User: My target is a hemerythrin-like domain-containing protein from Alphaproteobacteria, and I have a 63-residue minibinder for it. What is the site like?

Target: MAAQGDNRDKGGGSIRADAGDPRAAIDAPTPDCTTAPLDFLFGEHLRQRQFAKVLTLIADGVINRKTIADAISFIKTDLALHILDEELSFFPGLRASCEADDKIDEILEILAKEHREDETGSEVLIEILQRMTAGAAPSEDERALLRDFSDRLRHHLALENGVLLPIARTRMNAETLRAVGESMAARRASGSR

Starting binder: MKSISSIFKKQLKLIKKMFSGDGGSDEKLKEDIEKIIEAVKKIPNFKGKEQIIKELEEFIEEL

The two are predicted to dock like this:
């Protein structure tokens, strides 16, 4: 069913509340974290890139109740959990697998700083998105904050995918990868660390 | 060294496939990679830094 003329009286920027927008899907599959922990992390990055696209769509005026609710849920669950996966499981395992002259700590410090910025930015995004579920249109400043978060997240993911994961694939042995995978799985099973 | 370069090339191909699947353009991907190169250059010397920058720059040239 292509876009039909709909006689419902709508203000500009309004869209149907019940329709899922396939452009806004956050549905990339992830491998099992215990058997393929680095591929699991890459799969989580695929979902986060889909989320970054969702933020841009929202900033461009795609206002869909399900899309906004999915974005809020993603920030509160998937994104928060992924930061814990990296800081409590992956980064320690990678640090333990590198030699002193690898200077991995410098790279990890940049990424951890970006995680702190994302946590702070996430609180602001949730407030914007919650007001939008209550019917408020975002201001131009709020649209800029959504786009800025999206841009910073894409940059963060590119660094992890293009630099950190290749280093991890080179340095981490099977025993360390298994321990990282088990730590991430335990976090999901318990809802706590 | 060849195995490290091979791993980077494979990962960068996966990244490119991801961008194309999202409807992203090679121009947008190039912008993201350029920002990564700038960030890596600011990190104090670490093992493999020059090779990583080289692989990223070669990847951009292929776009």
């Amino acid at each position: 069913m292509a876009a039909q003329g709909d006689n419902r009286d709508k203000g500009g920027g309004s869209i149907r509340a019940d329709a899922g927008d396939p452009r806004a899907a956050i549905d990339a599959p992830t491998p099992d974290c215990t058997t393929a922990p680095l591929d699991f992390l890459f799969g989580e990055h695929l979902r986060q890139r889909q989320f970054a696209k969702v933020l841009t769509l929202i900033a461009d005026g795609v206002i869909n109740r399900k899309t906004i609710a999915d974005a809020i849920s993603f920030i509160k669950t998937d994104l928060a959990l992924h930061i814990l996966d990296e800081e409590l499981s992956f980064f320690p395992g990678l640090r333990a697998s590198c030699e002193a002259d690898d200077k991995i700590d410098e790279i990890l410090e940049i990424l951890a700083k970006e995680h702190r910025e994302d946590e702070t930015g996430s609180e602001v995004l949730i407030e914007i998105l919650q007001r939008m579920t209550a019917g408020a249109a975002p201001s131009e400043d709020e649209r800029a904050l959504l786009r800025d978060f999206s841009d910073r997240l894409r940059h963060h993911l590119a660094l992890e995918n293009g630099v950190l994961l290749p280093i991890a694939r080179t340095r981490m042995n099977a025993e360390t990868l298994r321990a990282v995978g088990e730590s991430m799985a335990a976090r999901r099973a318990s809802g706590s660390r | 060294m060849k195995s490290i370069s091979s791993i980077f090339k494979k990962q960068l191909k996966l990244i490119k496939k991801m961008f194309s699947g999202d409807g992203g353009s090679d121009e947008k991907l190039k912008e993201d990679i350029e920002k990564i190169i700038e960030a890596v250059k600011k990190i104090p010397n670490f093992k493999g830094k020059e090779q990583i920058i080289k692989e990223l720059e070669e990847f951009i040239e292929e776009l």

Reply: The site is mostly helical. Binder helix 1 runs from target P166 and T170 past F42 and L46 to R49 and K53. Helix 2 meets target H155, A158 and L159, the following loop lies over target D101 to I110, and helix 3 reaches target V163 and I167. All structures and outcomes here are computed rather than measured. Each design is compared with the parent, the best one so far.

User: Imagine the starting binder with L14->Q + I43->V. How would its affinity compare?

Reply: Its predicted affinity is lower. In the parent, L14 in helix 1 rests on target F42, and I43 in the loop sits against target E106, I107 and I110. The new design cannot be placed reliably. Making one side chain polar and shortening the other probably costs hydrophobic contact, though their shares are unclear.

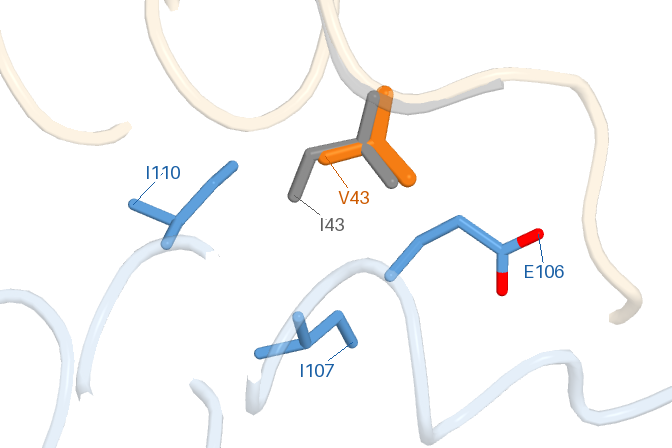
I43->V, laid onto the parent's pose, with the old side chain gray, the new one orange and target E106, I107 and I110 blue. Dashes in these pictures mark polar contacts in a single prediction; the text goes by what most predictions agree on, which may be fewer bonds.

User: Is M18->D + N45->S better, worse or a tie?

Reply: Worse, by prediction. Binder M18 in helix 1 lies against target L46 and R49, while the loop's N45 only grazes target K103. No dependable pose emerges after the edits. A short, charged aspartate may be a poor partner for leucine, but the serine could also contribute.

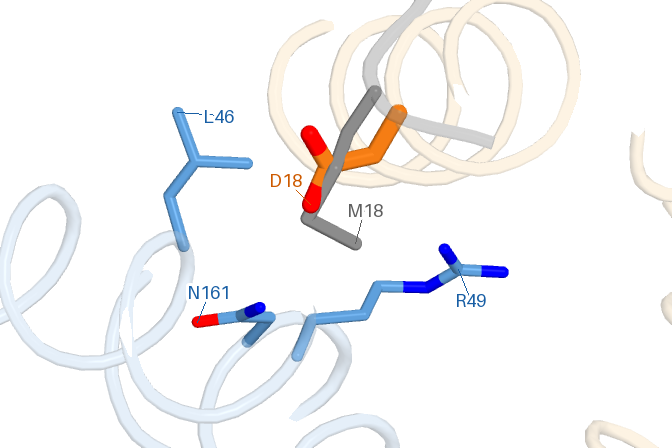
M18->D beside target L46, R49 and N161.

User: After M18->Q + P44->A, does the binder attach better?

Reply: Yes, it is predicted to attach better, and this becomes the parent. Binder Q18 keeps the contact with target L46, adds F42 and forms a backbone hydrogen bond with R49. In the loop, A44 touches target E106 more lightly than proline does. Binder I15 also reaches target F42, while binder I4 leaves target T170. Glutamine, neutral and longer than aspartate, may suit this partly polar patch, but neither edit is tested alone.

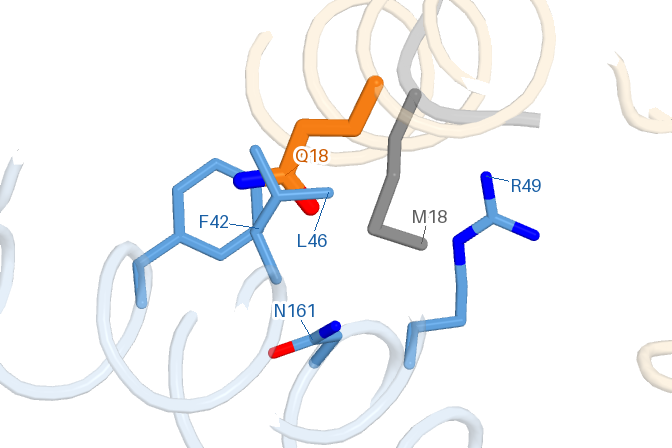
M18->Q among target F42, L46, R49 and N161.

User: Does D32->L + K35->L strengthen or weaken the complex?

Reply: It weakens the modelled complex, so the parent stays. Both edits are in helix 2. Binder position 32 remains marginal, and L35 meets target H155 as lysine does. Binder A39 gains target L159, but binder I43, F46 and I52 lose target I110, I107 and V163, respectively. The leucines seem to bury little new surface while disturbing contacts farther along.

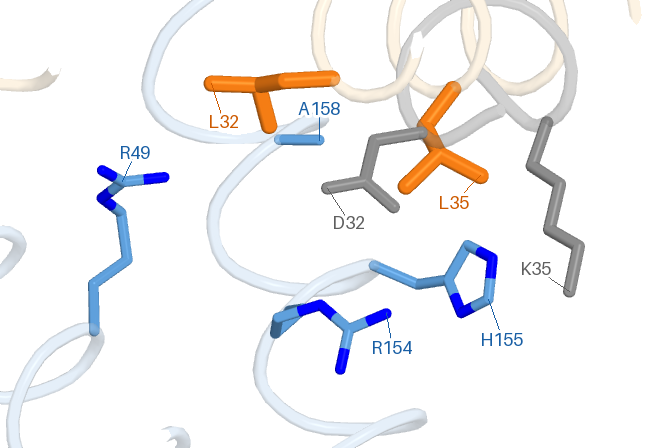
D32->L + K35->L with target R49, R154, H155 and A158.

User: What is the binding outcome of S20->E + K35->E?

Reply: A large predicted improvement, and both edits carry forward. Binder position 20 in helix 1 has no lasting target contact either way, E35 only brushes target H155 where lysine lies against it, and binder A44 settles onto target E106. These contacts hardly explain the gain. Added negative charge may complement nearby target R49, K53 and R154, but that is an inference about the pair.

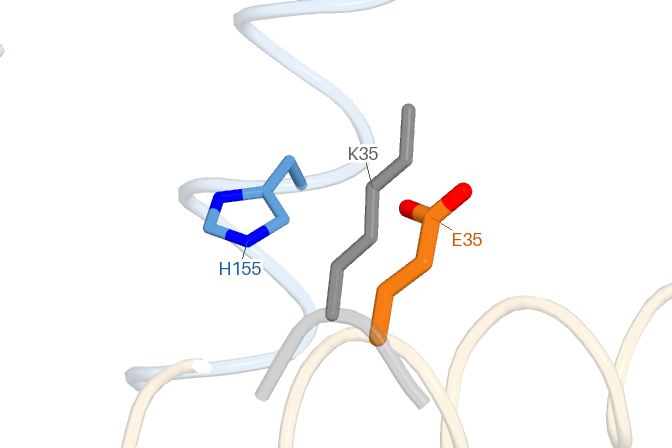
K35->E next to target H155.

User: Is D26->V enhancing, neutral or detrimental for affinity?

Reply: Strongly detrimental in the prediction, so it is dropped. Neither side chain at this helix 2 position keeps contact with the target. Elsewhere, binder K47 loses target D102, binder A44 trades packing for a backbone hydrogen bond at target E106, and binder E35 meets target H155. The cause is unclear; aspartate might supply useful charge or stabilize the start of its helix.

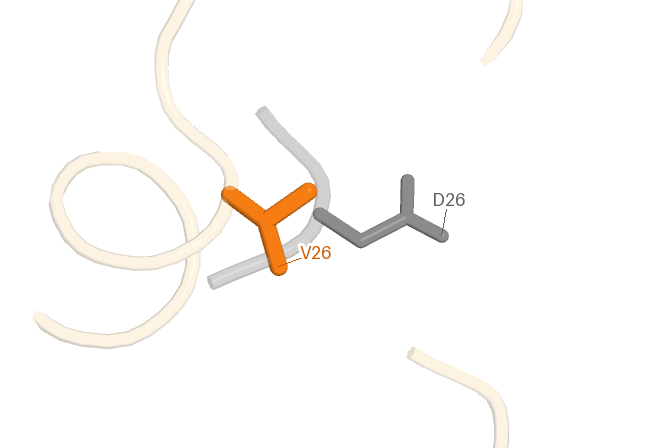
D26->V, with no target residue near enough to draw.

User: Suppose the only difference from the parent is L14->Q. How does affinity compare?

Reply: It is expected to be lower, so leucine stays. Binder Q14 still lies on target F42, but an amide is probably a poorer partner than leucine for this part of the ring. Binder E35 gains target H155, while the loop loses A44's packing on target E106 and K47's backbone hydrogen bond with target D102. This edit is thus unfavorable even without I43->V.

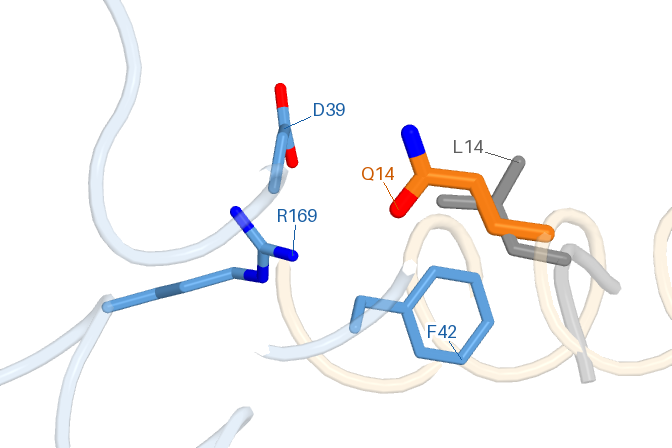
L14->Q with target D39, F42 and R169.

User: How would you tag N45->D: better, worse or tie?

Reply: Far worse, as computed, and the parent stands. Binder N45 skims target K103 and E106, whereas D45 skims only K103. Binder K47 again loses its backbone bond to target D102, and binder A44 switches from packing to hydrogen bonding with target E106. The target's acidic D101, D102 and E106 may repel aspartate, so the value of negative charge seems to depend on its location.

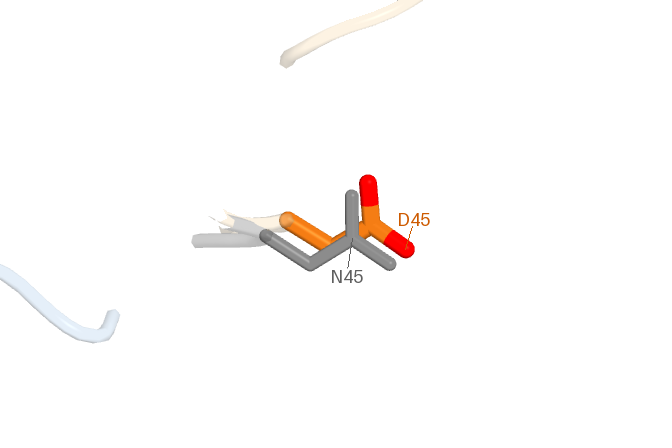
N45->D, with no target residue close enough to show.

User: Does the binder attach better after F8->M?

Reply: Yes, predicted attachment improves, making this the new parent. Both side chains reach from helix 1 to target P166. With methionine, binder I4 also meets that proline, and binder A44 exchanges packing for a backbone hydrogen bond to target E106. A flexible hydrophobic chain may let the helix settle more snugly than a rigid ring does.

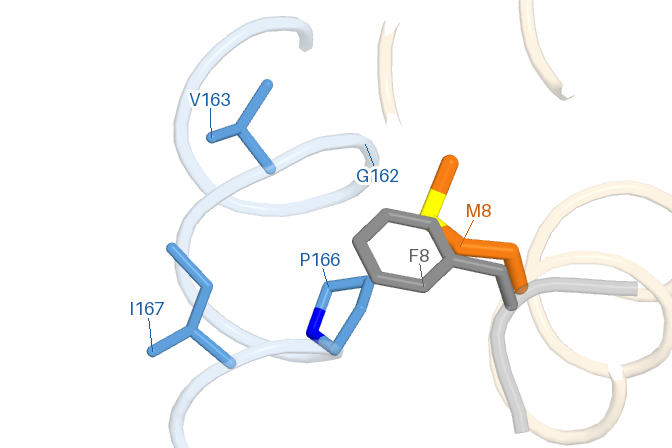
F8->M near target G162, V163, P166 and I167.

User: Is the complex stronger or weaker with I36->Q + N45->D?

Reply: Much weaker, by prediction, so neither is kept. Binder I36 in helix 2 covers target A158 and L159. Glutamine keeps A158 and hydrogen-bonds to its backbone, but gives up L159. Binder position 45 still just grazes target K103. Despite new contacts, including a salt bridge from binder D32 to target R49, binder I4 and Q11 lose target P166, and binder I7 loses target T170. Since N45->D is unfavorable alone, this pair cannot reveal glutamine's share.

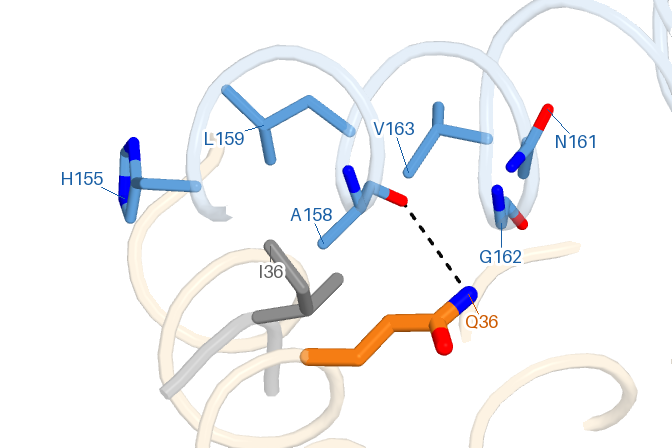
I36->Q among target H155, A158, L159, N161, G162 and V163.

User: What does D22->S + L56->D do to binding?

Reply: It brings a large predicted reduction and is set aside. In the parent, D22 in helix 1 forms a salt bridge with target R49 and a backbone hydrogen bond with K53, while L56 in helix 3 lightly touches target G162. The edited binder has no trustworthy placement. Serine cannot form that salt bridge, and aspartate at 56 may disrupt the binder's core; either could be responsible.

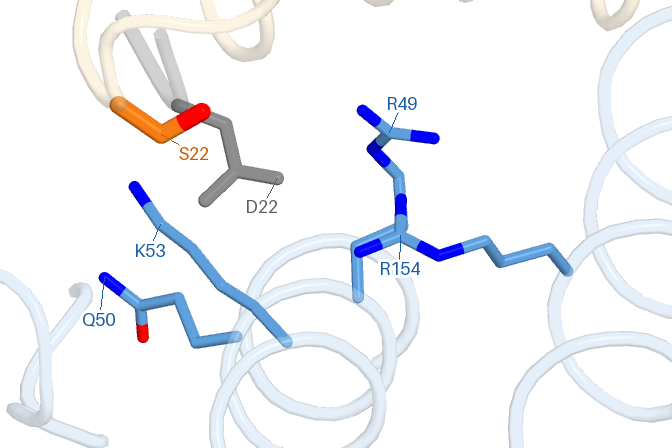
D22->S, overlaid on the parent's pose, with target R49, Q50, K53 and R154.

User: How would you classify I15->L + Q18->M: enhancing, neutral or detrimental?

Reply: Highly detrimental to modelled affinity, so the parent holds. In helix 1, I15 sits against target F42 and N161, whereas L15 only brushes target F42 and R49. The parent's Q18 contacts target F42 and L46 and hydrogen-bonds to the F42 backbone; methionine retains only L46. Target R49 also switches its salt bridge from binder D22 to D32. Both edits loosen contact with target F42, a plausible cause of the loss.

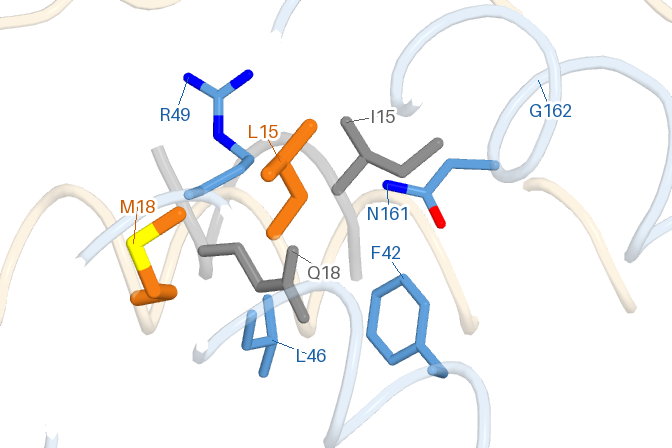
I15->L + Q18->M with target F42, L46, R49, N161 and G162.

User: Picture the parent with M8->N + I36->F. Where would its affinity stand?

Reply: Far lower, in the prediction, so both are dropped. The parent's M8 rests on target P166, and its I36 on target A158 and L159. With no reliable new pose, I can only infer that asparagine is too short and polar, phenylalanine too bulky, or both.

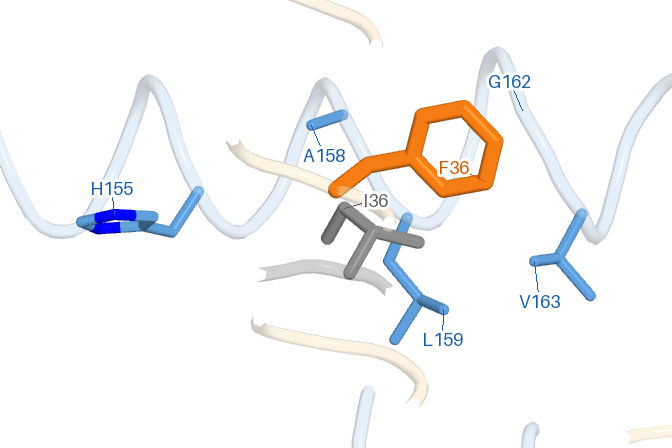
I36->F beside target H155, A158, L159, G162 and V163.

User: Better, worse or tie for M8->E + V40->T?

Reply: Far worse, as predicted, leaving the parent unchanged. Binder M8 offers target P166 a nonpolar surface, and V40 in helix 2 sits at the edge of target L159 and V163. The new binding arrangement is uncertain. Burying a charge or a hydroxyl here is probably costly, though the two effects cannot be separated.

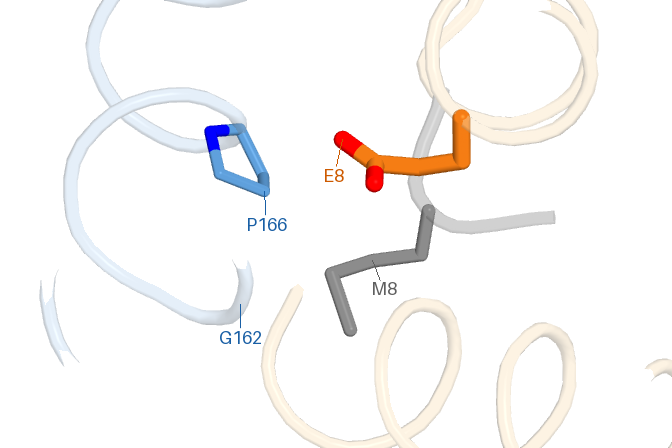
M8->E near target G162 and P166.

User: With I36->Q alone, does the binder attach better?

Reply: No, it is predicted to attach much less well, so isoleucine stays. Binder Q36 contacts target A158 and G162 instead of A158 and L159, and the pose shifts. Binder Q18, D22 and V40 gain contacts, but binder I4 and I7 lose target P166, and I7 also leaves target T170. With the edit isolated, the likely lesson is that an aliphatic side chain here helps seat the whole binder.

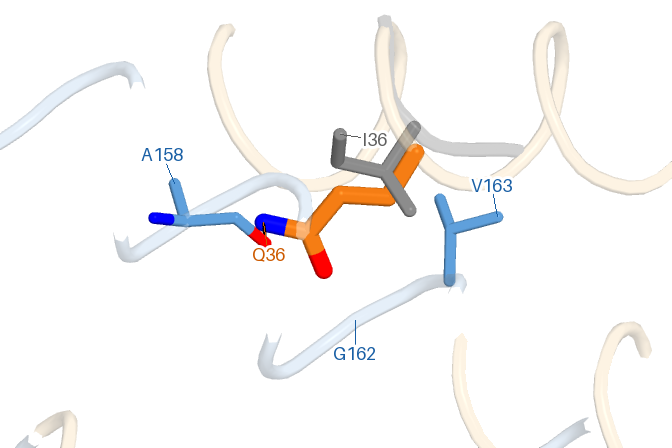
I36->Q, with the old binder laid onto the new pose, beside target A158, G162 and V163.

User: Which design is best overall?

Reply: The one carrying F8->M + M18->Q + S20->E + K35->E + P44->A. It is predicted to bind far better than the start, and its interface is modelled with confidence.

Final binder: MKSISSIMKKQLKLIKKQFEGDGGSDEKLKEDIEEIIEAVKKIANFKGKEQIIKELEEFIEEL

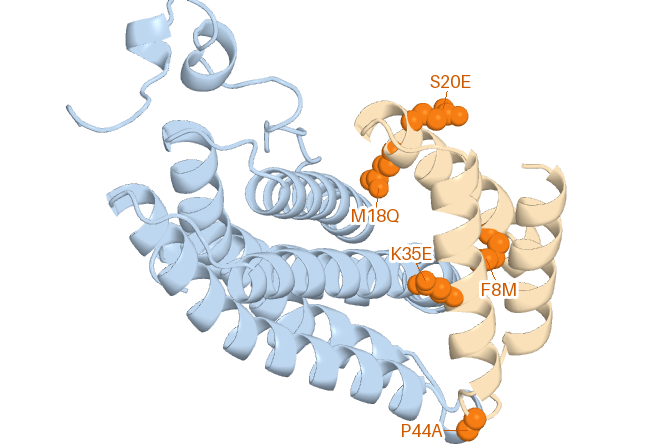
The final complex, with the target pale blue, the binder pale orange and side chains that differ from the start as orange spheres.

User: What does this target want from a binder?

Reply: The predictions favor a hydrophobic helix 1 face, with binder I4, I7 and a flexible M8 on target P166, and binder L14 and I15 on target F42. Polar anchors accompany it: binder Q11 bonds to target N161 and R169, binder Q18 to the target F42 backbone, and binder D22 to target R49. They also favor an aliphatic binder I36 against target A158 and L159. Binder I43, F46 and I52 cover the nonpolar patch around target I107, V163 and I167, while binder A44 and K47 make backbone hydrogen bonds with target E106 and D102.

At the binder's margins, they favor keeping D26 and adding E20 and E35, though those glutamates, like Q18 and A44, are supported only as a pair. The clearest things to avoid are glutamine at binder positions 14 or 36, valine at 26, and aspartate at 45, beside the target's acidic stretch.